Interviewer: The starting design is a nanobody directed at an HPt domain-containing protein from an unclassified Pseudomonas.

Target sequence: MDSFFRYAQYHDVIFPDGMGDSKRLVAGFKGAECAVSAVKYLARGDRGRLLMFIQQVRSVNRSDVDVLLAAVDARDRIWVAKCAHKILGSAGVFKYESLVKHCGFMESACVNESWVVLVELSKRIKWLICQLDKSLAVLIAEEN

Starting nanobody: EVQLVESGGGLVQAGGSLRLSCVASGIDISSNWMAWYRQPPGNERDWVATIYGDRIAYADSVKGRFTVSRDNAKNTLYLQMNSLEPEDTATYYCWDNDRGIWGQGTLVTVSS

Co-folded model of the target and the binder:
Amino acid sequence: MDSFFRYAQYHDVIFPDGMGDSKRLVAGFKGAECAVSAVKYLARGDRGRLLMFIQQVRSVNRSDVDVLLAAVDARDRIWVAKCAHKILGSAGVFKYESLVKHCGFMESACVNESWVVLVELSKRIKWLICQLDKSLAVLIAEEN
Amino acid sequence: EVQLVESGGGLVQAGGSLRLSCVASGIDISSNWMAWYRQPPGNERDWVATIYGDRIAYADSVKGRFTVSRDNAKNTLYLQMNSLEPEDTATYYCWDNDRGIWGQGTLVTVSS
């Protein structure tokens, strides 16, 4: 199946500009709430372990986004694919399905797709990670 | 045994320079995804820079001041830190992403 064709069909669900269609995207994929639940499950009710996991997840997610954006700015398809693969792995552990799907699309898109497509995918991936970061920040405040 | 050992930290005045080293033993890091992180006192561990082959990325806060390099013959990763600011005060850690291991850290203190 052509990954560009799949992305084009999926593009109407993904809102590349602004925040207005985030609810449409969430309707098609699991949002950050499932990832928050996965983080809680992995901590197994231990408050100290939960806070350590949250801090680690937030730190890694921030660096992963910054490295992905640097690879896109450099127009380096091999590096972008490596970055997308790295994010996909961690997103799978947290069952963050929308992030998993976007990273999978980006990894495939690196083969043939235009930089317009790759830039838009990177913006969406950044937005999805930002949503998880916001949800984890709320969780930290609640656990204090 | 596999380990990463950071060194080169210390006390330096603002505007000064330091060069950190991360020596790997028990593994070959020459093609690995390596990174520098730092943890300011009482704060979260923050990303500083990443190197993967000849590809290098920097956090915005250190661009133009910090340089990552690697000496494969010595199995060593370097962080050259110039124009240091008090905000650069932190424990600096080396990270090997391929193996999932951290170094022990080296403390850098930048006084005003």
């Amino acid at each position: 199946m052509d990954s560009f064709f799949r992305y084009a069909q999926y593009h109407d669900v993904i809102f590349p500009d602004g925040m207005g269609d985030s609810k449409r995207l969430v309707a098609g994929f699991k949002g950050a709430e499932c990832a928050v639940s996965a983080v809680k499950y992995l901590a197994r009710g231990d408050r100290g372990r939960l806070l350590m996991f949250i801090q680690q997840v937030r730190s890694v997610n921030r660096s992963d986004v910054d490295v992905l954006l640097a690879a896109v700015d450099a127009r380096d398809r091999i590096w972008v694919a490596k970055c997308a693969h790295k994010i996909l792995g961690s997103a799978g552990v947290f069952k963050y399905e929308s992030l998993v799907k976007h990273c999978g699309f980006m990894e495939s898109a690196c083969v043939n797709e235009s930089w317009v497509v790759l830039v838009e995918l990177s913006k969406r991936i950044k937005w999805l990670i930002c949503q998880l970061d916001k949800s984890l920040a709320v969780l930290i405040a609640e656990e204090n | 045994e596999v380990q990463l050992v950071e060194s080169g930290g210390g006390l330096v005045q603002a505007g000064g320079s330091l060069r950190l080293s991360c020596v790997a033993s028990g593994i070959d890091i020459s093609s690995n995804w390596m990174a520098w992180y730092r943890q300011p006192p009482g704060n979260e561990r923050d990303w500083v820079a990443t190197i993967y082959g000849d590809r290098i990325a920097y956090a915005d806060s250190v661009k133009g001041r910090f340089t990552v390099s690697r000496d494969n013959a010595k199995n060593t990763l370097y962080l050259q830190m110039n124009s240091l600011e008090p905000e650069d005060t932190a424990t600096y850690y080396c990270w090997d992403n391929d193996r999932g291991i951290w170094g022990q850290g080296t403390l850098v203190t930048v006084s005003s």

How does it sit on the target?

Designer: All structures and binding outcomes here are computed; none is measured. Numbering is sequential along each chain, not an antibody scheme.

The nanobody lies against a mostly helical surface. In CDR1, Trp33 touches the target's Val67, Trp79, Lys82, Cys83 and Lys86. In CDR2, Thr50 meets target Val67, Tyr52 rests against target Lys82, and Arg55 and Ala57 both contact target Trp79. Arg55 also forms a salt bridge with target Asp76.

The framework takes part too. Tyr37 hydrogen-bonds to target Ser63, Glu44 pairs with target Arg58 and Arg62, Arg45 has a backbone hydrogen bond with target Ser59, and Trp47 covers target Ser63, Asp66 and Val67.

Interviewer: What does p.Tyr52Lys do in the binder's CDR2?

Designer: It is predicted to bind far worse. Tyrosine lies against target Lys82, whereas the lysine design cannot be placed reliably. Repulsion between neighboring positive charges is a plausible cause.

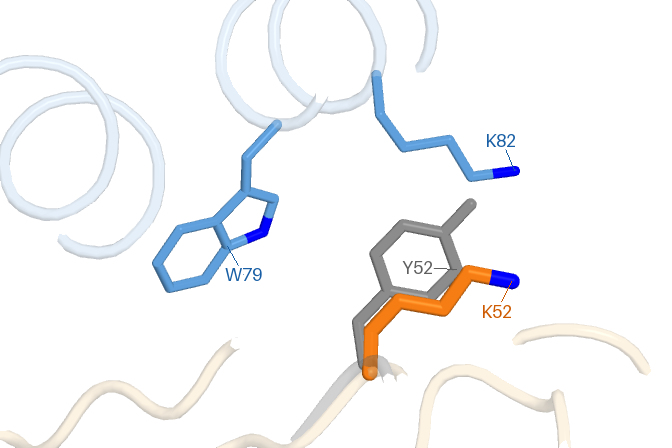
The p.Tyr52Lys variant laid onto the earlier pose, with the old side chain gray, the new one orange, and target Trp79 and Lys82 blue. Dashes in these pictures mark polar contacts in a single prediction; the text follows the consensus of the predictions, so the two can differ.

Interviewer: And p.Ala57Ser, in the same loop?

Designer: The calculation strongly disfavors it. Alanine's methyl group touches target Trp79, and with serine no dependable complex emerges. A hydroxyl may be costly to bury against that ring without a hydrogen-bond partner.

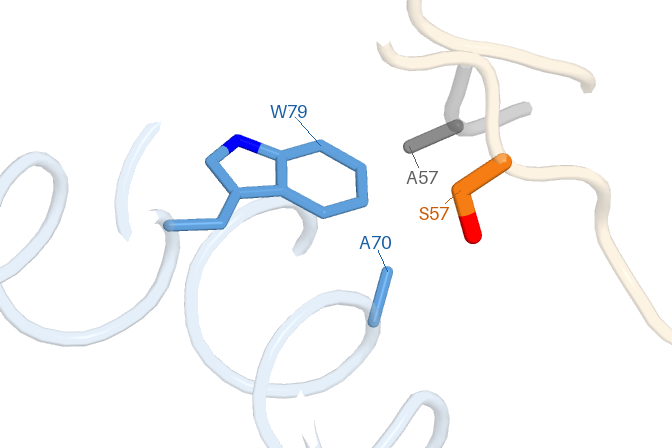
The p.Ala57Ser replacement beside target Ala70 and Trp79.

Interviewer: How does p.Tyr52Ser fare?

Designer: It is expected to reduce affinity. Serine lacks the ring that rests against target Lys82, and the binder's placement becomes uncertain. It probably offers too little in exchange for that contact.

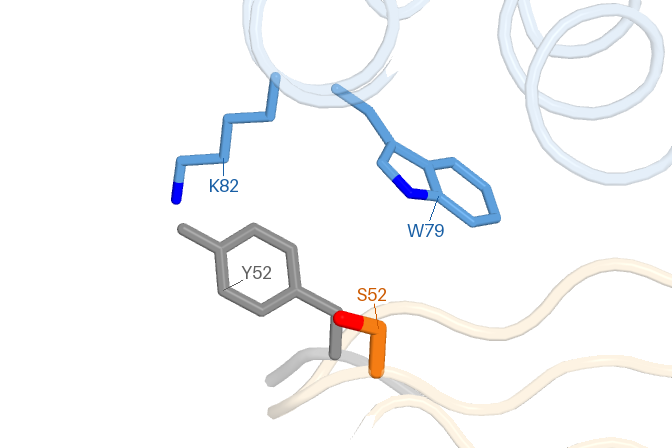
The p.Tyr52Ser replacement with target Trp79 and Lys82.

Interviewer: What about p.Ala57Ile?

Designer: That design is far less likely to bind, by the model, and has no trustworthy pose. Isoleucine is nonpolar like alanine, so the trouble may be fitting a branched side chain beside target Trp79.

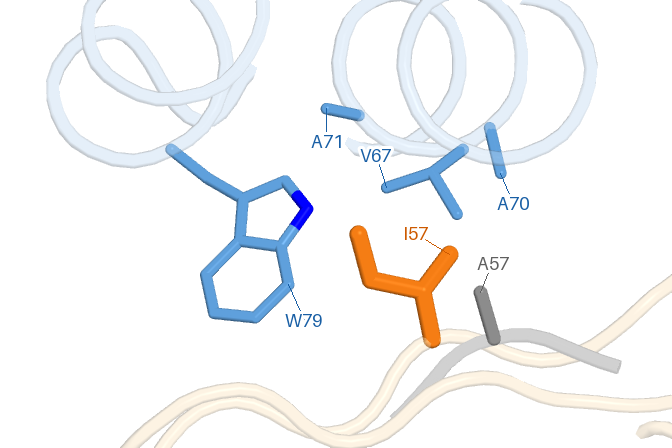
The p.Ala57Ile replacement among target Val67, Ala70, Ala71 and Trp79.

Interviewer: In CDR1, what happens with p.Trp33Gln?

Designer: It is predicted to bind better, and becomes the working design. Of tryptophan's broad set of contacts, glutamine keeps only target Val67, and the nanobody shifts. Binder Tyr37 gains a hydrogen bond to target Asp66, and binder Trp95 reaches target Val60. Binder Trp47 trades target Ser63 and Val67 for Ala70. Removing the bulky ring may let the rest of the binding face settle more comfortably.

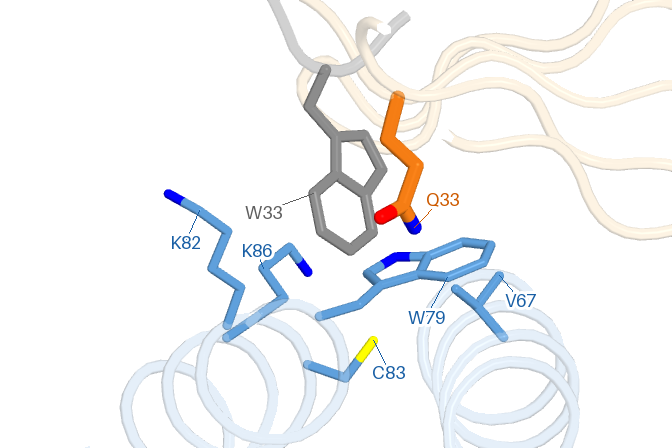
The p.Trp33Gln replacement with target Val67, Trp79, Lys82, Cys83 and Lys86.

Interviewer: What does p.Gly100Ile do in CDR3?

Designer: It is expected to hurt this design badly. Gly100 has a backbone hydrogen bond with target Gln56, and with isoleucine the model finds no convincing arrangement. Glycine permits unusual backbone shapes, which the present fit may depend on.

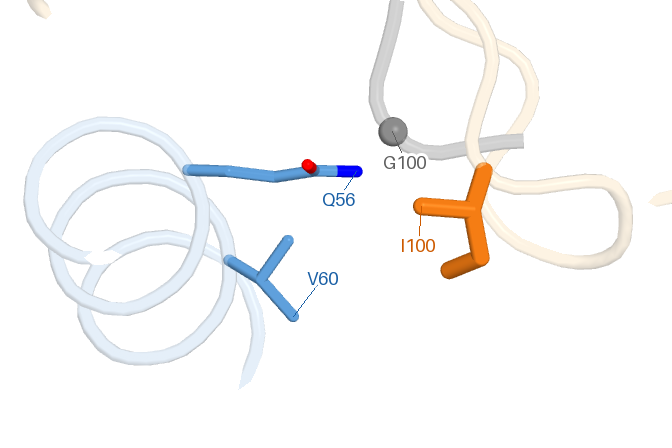
The p.Gly100Ile replacement near target Gln56 and Val60.

Interviewer: And p.Ile56Asp in CDR2?

Designer: The calculation disfavors it. Isoleucine has no consistent target contact, and aspartate only grazes target Trp79. Binder Gln33 and Thr50 also gain contact with that tryptophan, and binder Tyr37 with target Asp66. These added contacts do not explain the decline.

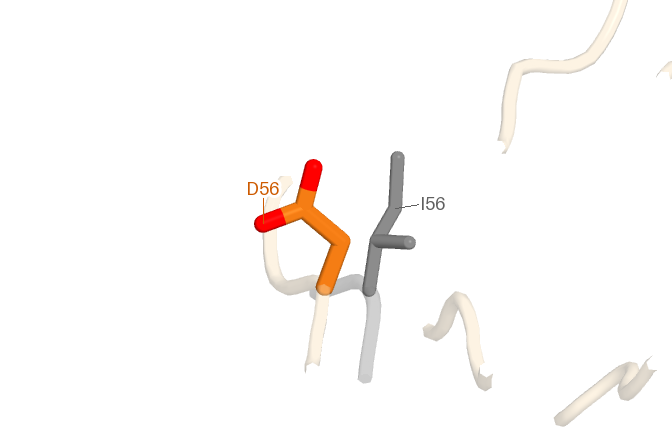
The p.Ile56Asp replacement, with no target residue near enough to draw.

Interviewer: What comes of p.Tyr52Phe?

Designer: Predicted binding is far worse. Phenylalanine retains the ring that meets target Lys82, yet the complex is no longer well defined. Only the hydroxyl is missing, which suggests that a polar group matters beside that lysine.

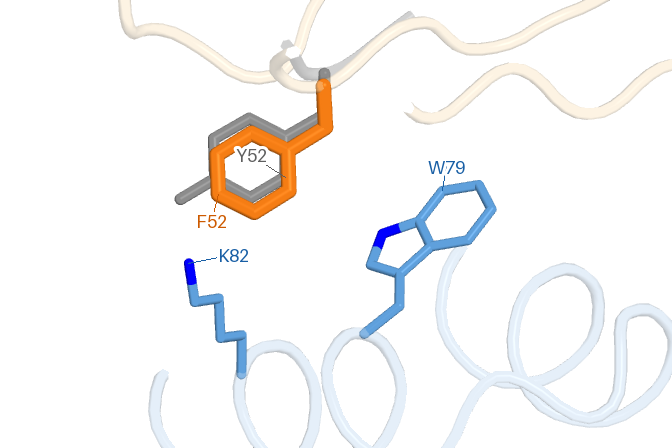
The p.Tyr52Phe replacement beside target Trp79 and Lys82.

Interviewer: How about p.Asn97His in CDR3?

Designer: It is expected to reduce affinity. Histidine keeps asparagine's hydrogen bond to target Ser63, adds one to Asp64, and presses against Ser63 and Lys86. Meanwhile, binder Trp102 loses its packing against target Ser59. Accommodating the larger ring may cost more than its new contacts return.

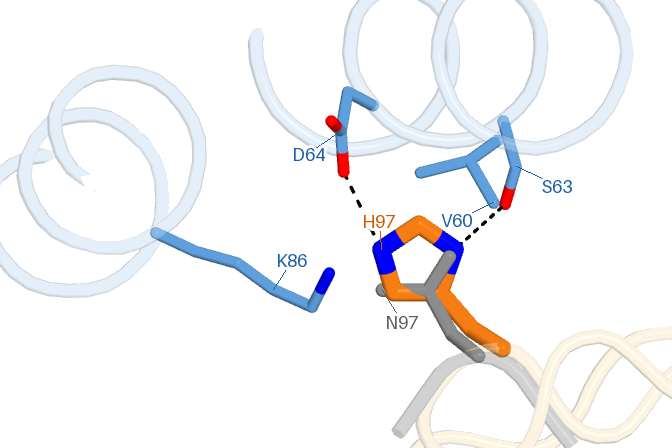
The p.Asn97His replacement with target Val60, Ser63, Asp64 and Lys86.

Interviewer: What is the effect of p.Arg55Gly in CDR2?

Designer: By the model, binding becomes far less likely. Arginine supplies a salt bridge to target Asp76 and lies along target Trp79. Glycine has no side chain for either job, and the binder's position is left unresolved.

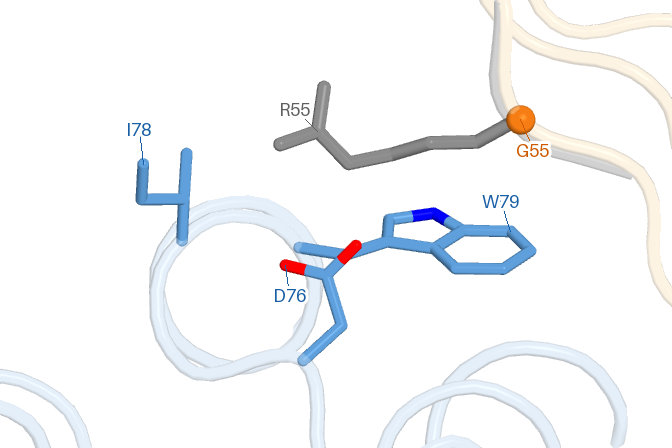
The p.Arg55Gly variant laid onto the earlier pose, with target Asp76, Ile78 and Trp79.

Interviewer: And p.Gly100Phe?

Designer: It is strongly disfavored by the calculation, with no reliable pose to inspect. Like isoleucine, phenylalanine may disturb the loop shape that gives this working design its backbone hydrogen bond with target Gln56.

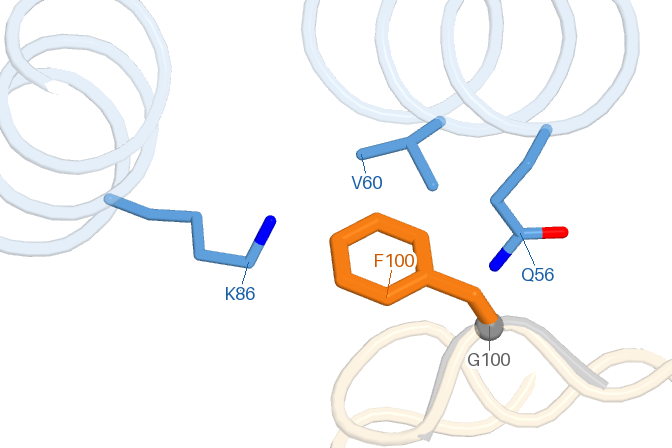
The p.Gly100Phe variant laid onto the earlier pose, with target Gln56, Val60 and Lys86.

Interviewer: What does p.Arg55Met give?

Designer: A large drop in affinity is expected, and the model cannot settle on a placement. Methionine is long enough that it could, in principle, lie along target Trp79, but it is uncharged. That points to the salt bridge with target Asp76 as an important part of arginine's role.

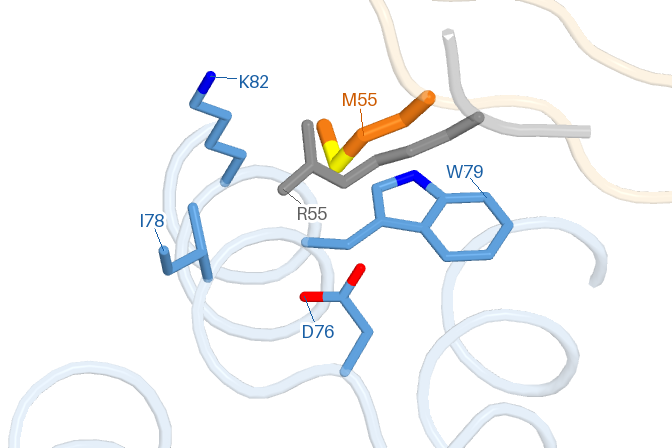
The p.Arg55Met replacement among target Asp76, Ile78, Trp79 and Lys82.

Interviewer: How does p.Ala57Tyr do?

Designer: It is predicted to bind far worse, and no credible complex takes shape. Serine, isoleucine and tyrosine differ in chemistry but are all larger than alanine, so space against target Trp79 is probably tight.

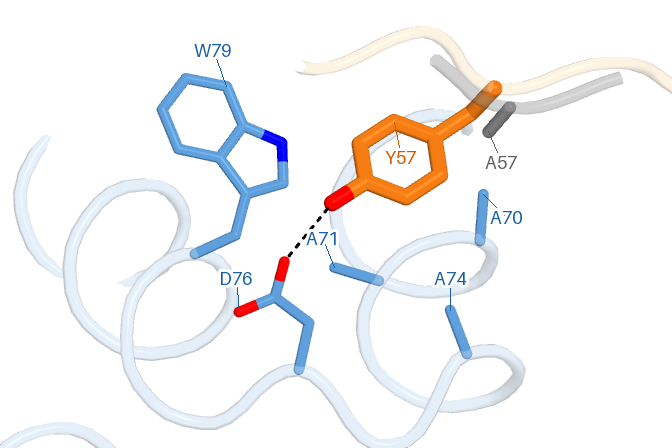
The p.Ala57Tyr replacement with target Ala70, Ala71, Ala74, Asp76 and Trp79.

Interviewer: What about p.Tyr52Asp?

Designer: The calculation strongly favors it, and it joins Gln33 in the working design. Where tyrosine simply rests against target Lys82, aspartate forms a salt bridge with it, and also touches and hydrogen-bonds to target Trp79. A carboxylate appears well suited here, since it can both pair with lysine's positive charge and accept a hydrogen bond from tryptophan.

Elsewhere, binder Lys63 gains a salt bridge to target Asp73, and binder Gly100 loses its backbone hydrogen bond with target Gln56.

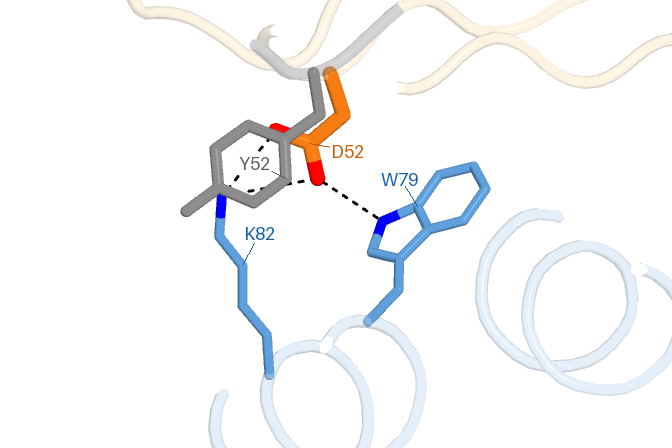
The p.Tyr52Asp replacement beside target Trp79 and Lys82.

Interviewer: On this working design, what does p.Arg55Gly do?

Designer: Again it is expected to hurt greatly. The side chain that meets target Asp76 and Trp79 is gone, and the pose becomes doubtful. Binder Asp52 apparently cannot make up for it.

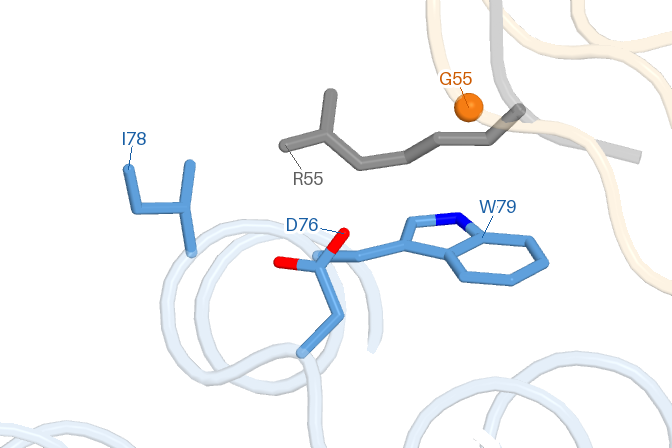
The p.Arg55Gly replacement near target Asp76, Ile78 and Trp79.

Interviewer: And p.Asp52Ile?

Designer: This design is much less likely to bind, by the model, and has no clear placement. Isoleucine's side chain can make neither the salt bridge to target Lys82 nor the hydrogen bond to target Trp79, which probably accounts for the loss.

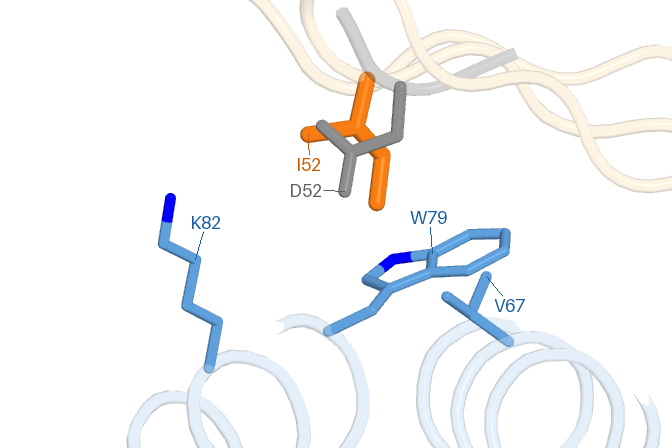
The p.Asp52Ile replacement with target Val67, Trp79 and Lys82.

Interviewer: What happens with p.Asp52Asn?

Designer: It is predicted to bind far worse, with no dependable structure for the complex. Asparagine is close to aspartate in size and can still form hydrogen bonds, but it is neutral. The comparison suggests that charge pairing with target Lys82 matters more than shape alone.

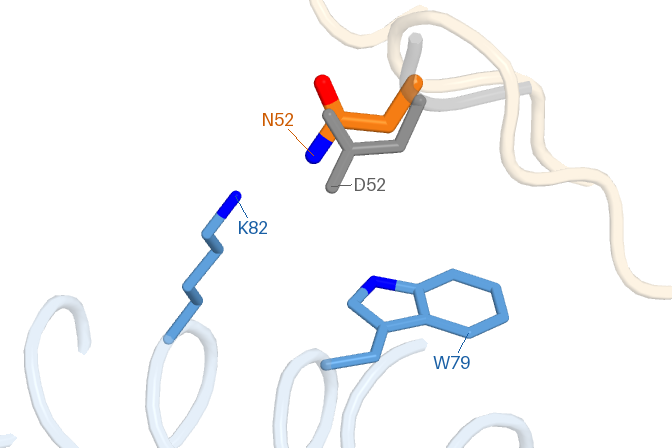
The p.Asp52Asn replacement beside target Trp79 and Lys82.

Interviewer: On this working design, what does p.Gly100Ile do?

Designer: Here it is expected to enhance affinity, and it is kept. Glycine now only brushes target Gln56 and Val60, whereas isoleucine nestles against both and reaches target Phe5. Binder Tyr37 also moves its packing from target Ser63 to Arg62.

The only difference from the earlier, strongly disfavored isoleucine design is binder Asp52. With the backbone hydrogen bond to target Gln56 already gone, replacing glycine may cost little, leaving isoleucine free to cover a largely nonpolar patch.

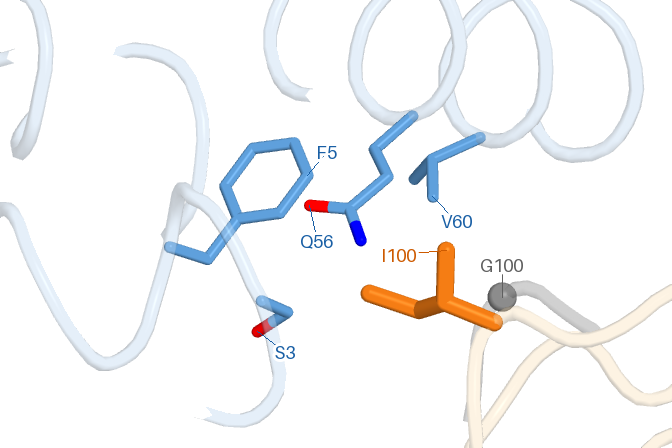
The p.Gly100Ile replacement, with the old binder laid onto the new pose, near target Ser3, Phe5, Gln56 and Val60.

Interviewer: Which design comes out best overall?

Designer: It is p.Trp33Gln + p.Tyr52Asp + p.Gly100Ile, which is predicted to bind far better than the start and has a confidently modelled interface.

Its sequence: EVQLVESGGGLVQAGGSLRLSCVASGIDISSNQMAWYRQPPGNERDWVATIDGDRIAYADSVKGRFTVSRDNAKNTLYLQMNSLEPEDTATYYCWDNDRIIWGQGTLVTVSS

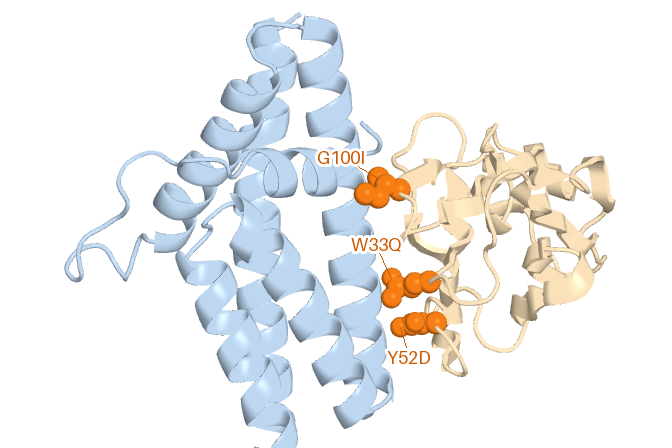
The whole final complex, with the target pale blue, the binder pale orange, and side chains that differ from the start as orange spheres.

Interviewer: What does this target want from a binder?

Designer: The predictions favor complementary charges around target Trp79: binder Asp52 paired with target Lys82, and binder Arg55 with target Asp76. Both also touch the tryptophan, as does a small alanine at binder position 57. At binder position 33, they prefer glutamine to tryptophan beside target Val67. At position 100, they favor isoleucine against target Phe5, Gln56 and Val60, but only in the design carrying Asp52.

Other binder residues complete the modelled interface. Tyr37 and Trp47 meet target Asp66, Arg45 has a backbone hydrogen bond with target Arg62, and Thr50 touches target Val67. Trp95, Asn97 and Trp102 hydrogen-bond to target Ser63, Asp64 and Ser59, respectively.

The predictions argue against a neutral or positive residue at binder position 52, removing the charge at 55, aspartate at 56, enlarging 57, and histidine at 97. They also suggest that extra contacts alone are a poor guide, and that a disfavored replacement can deserve another look once its surroundings change.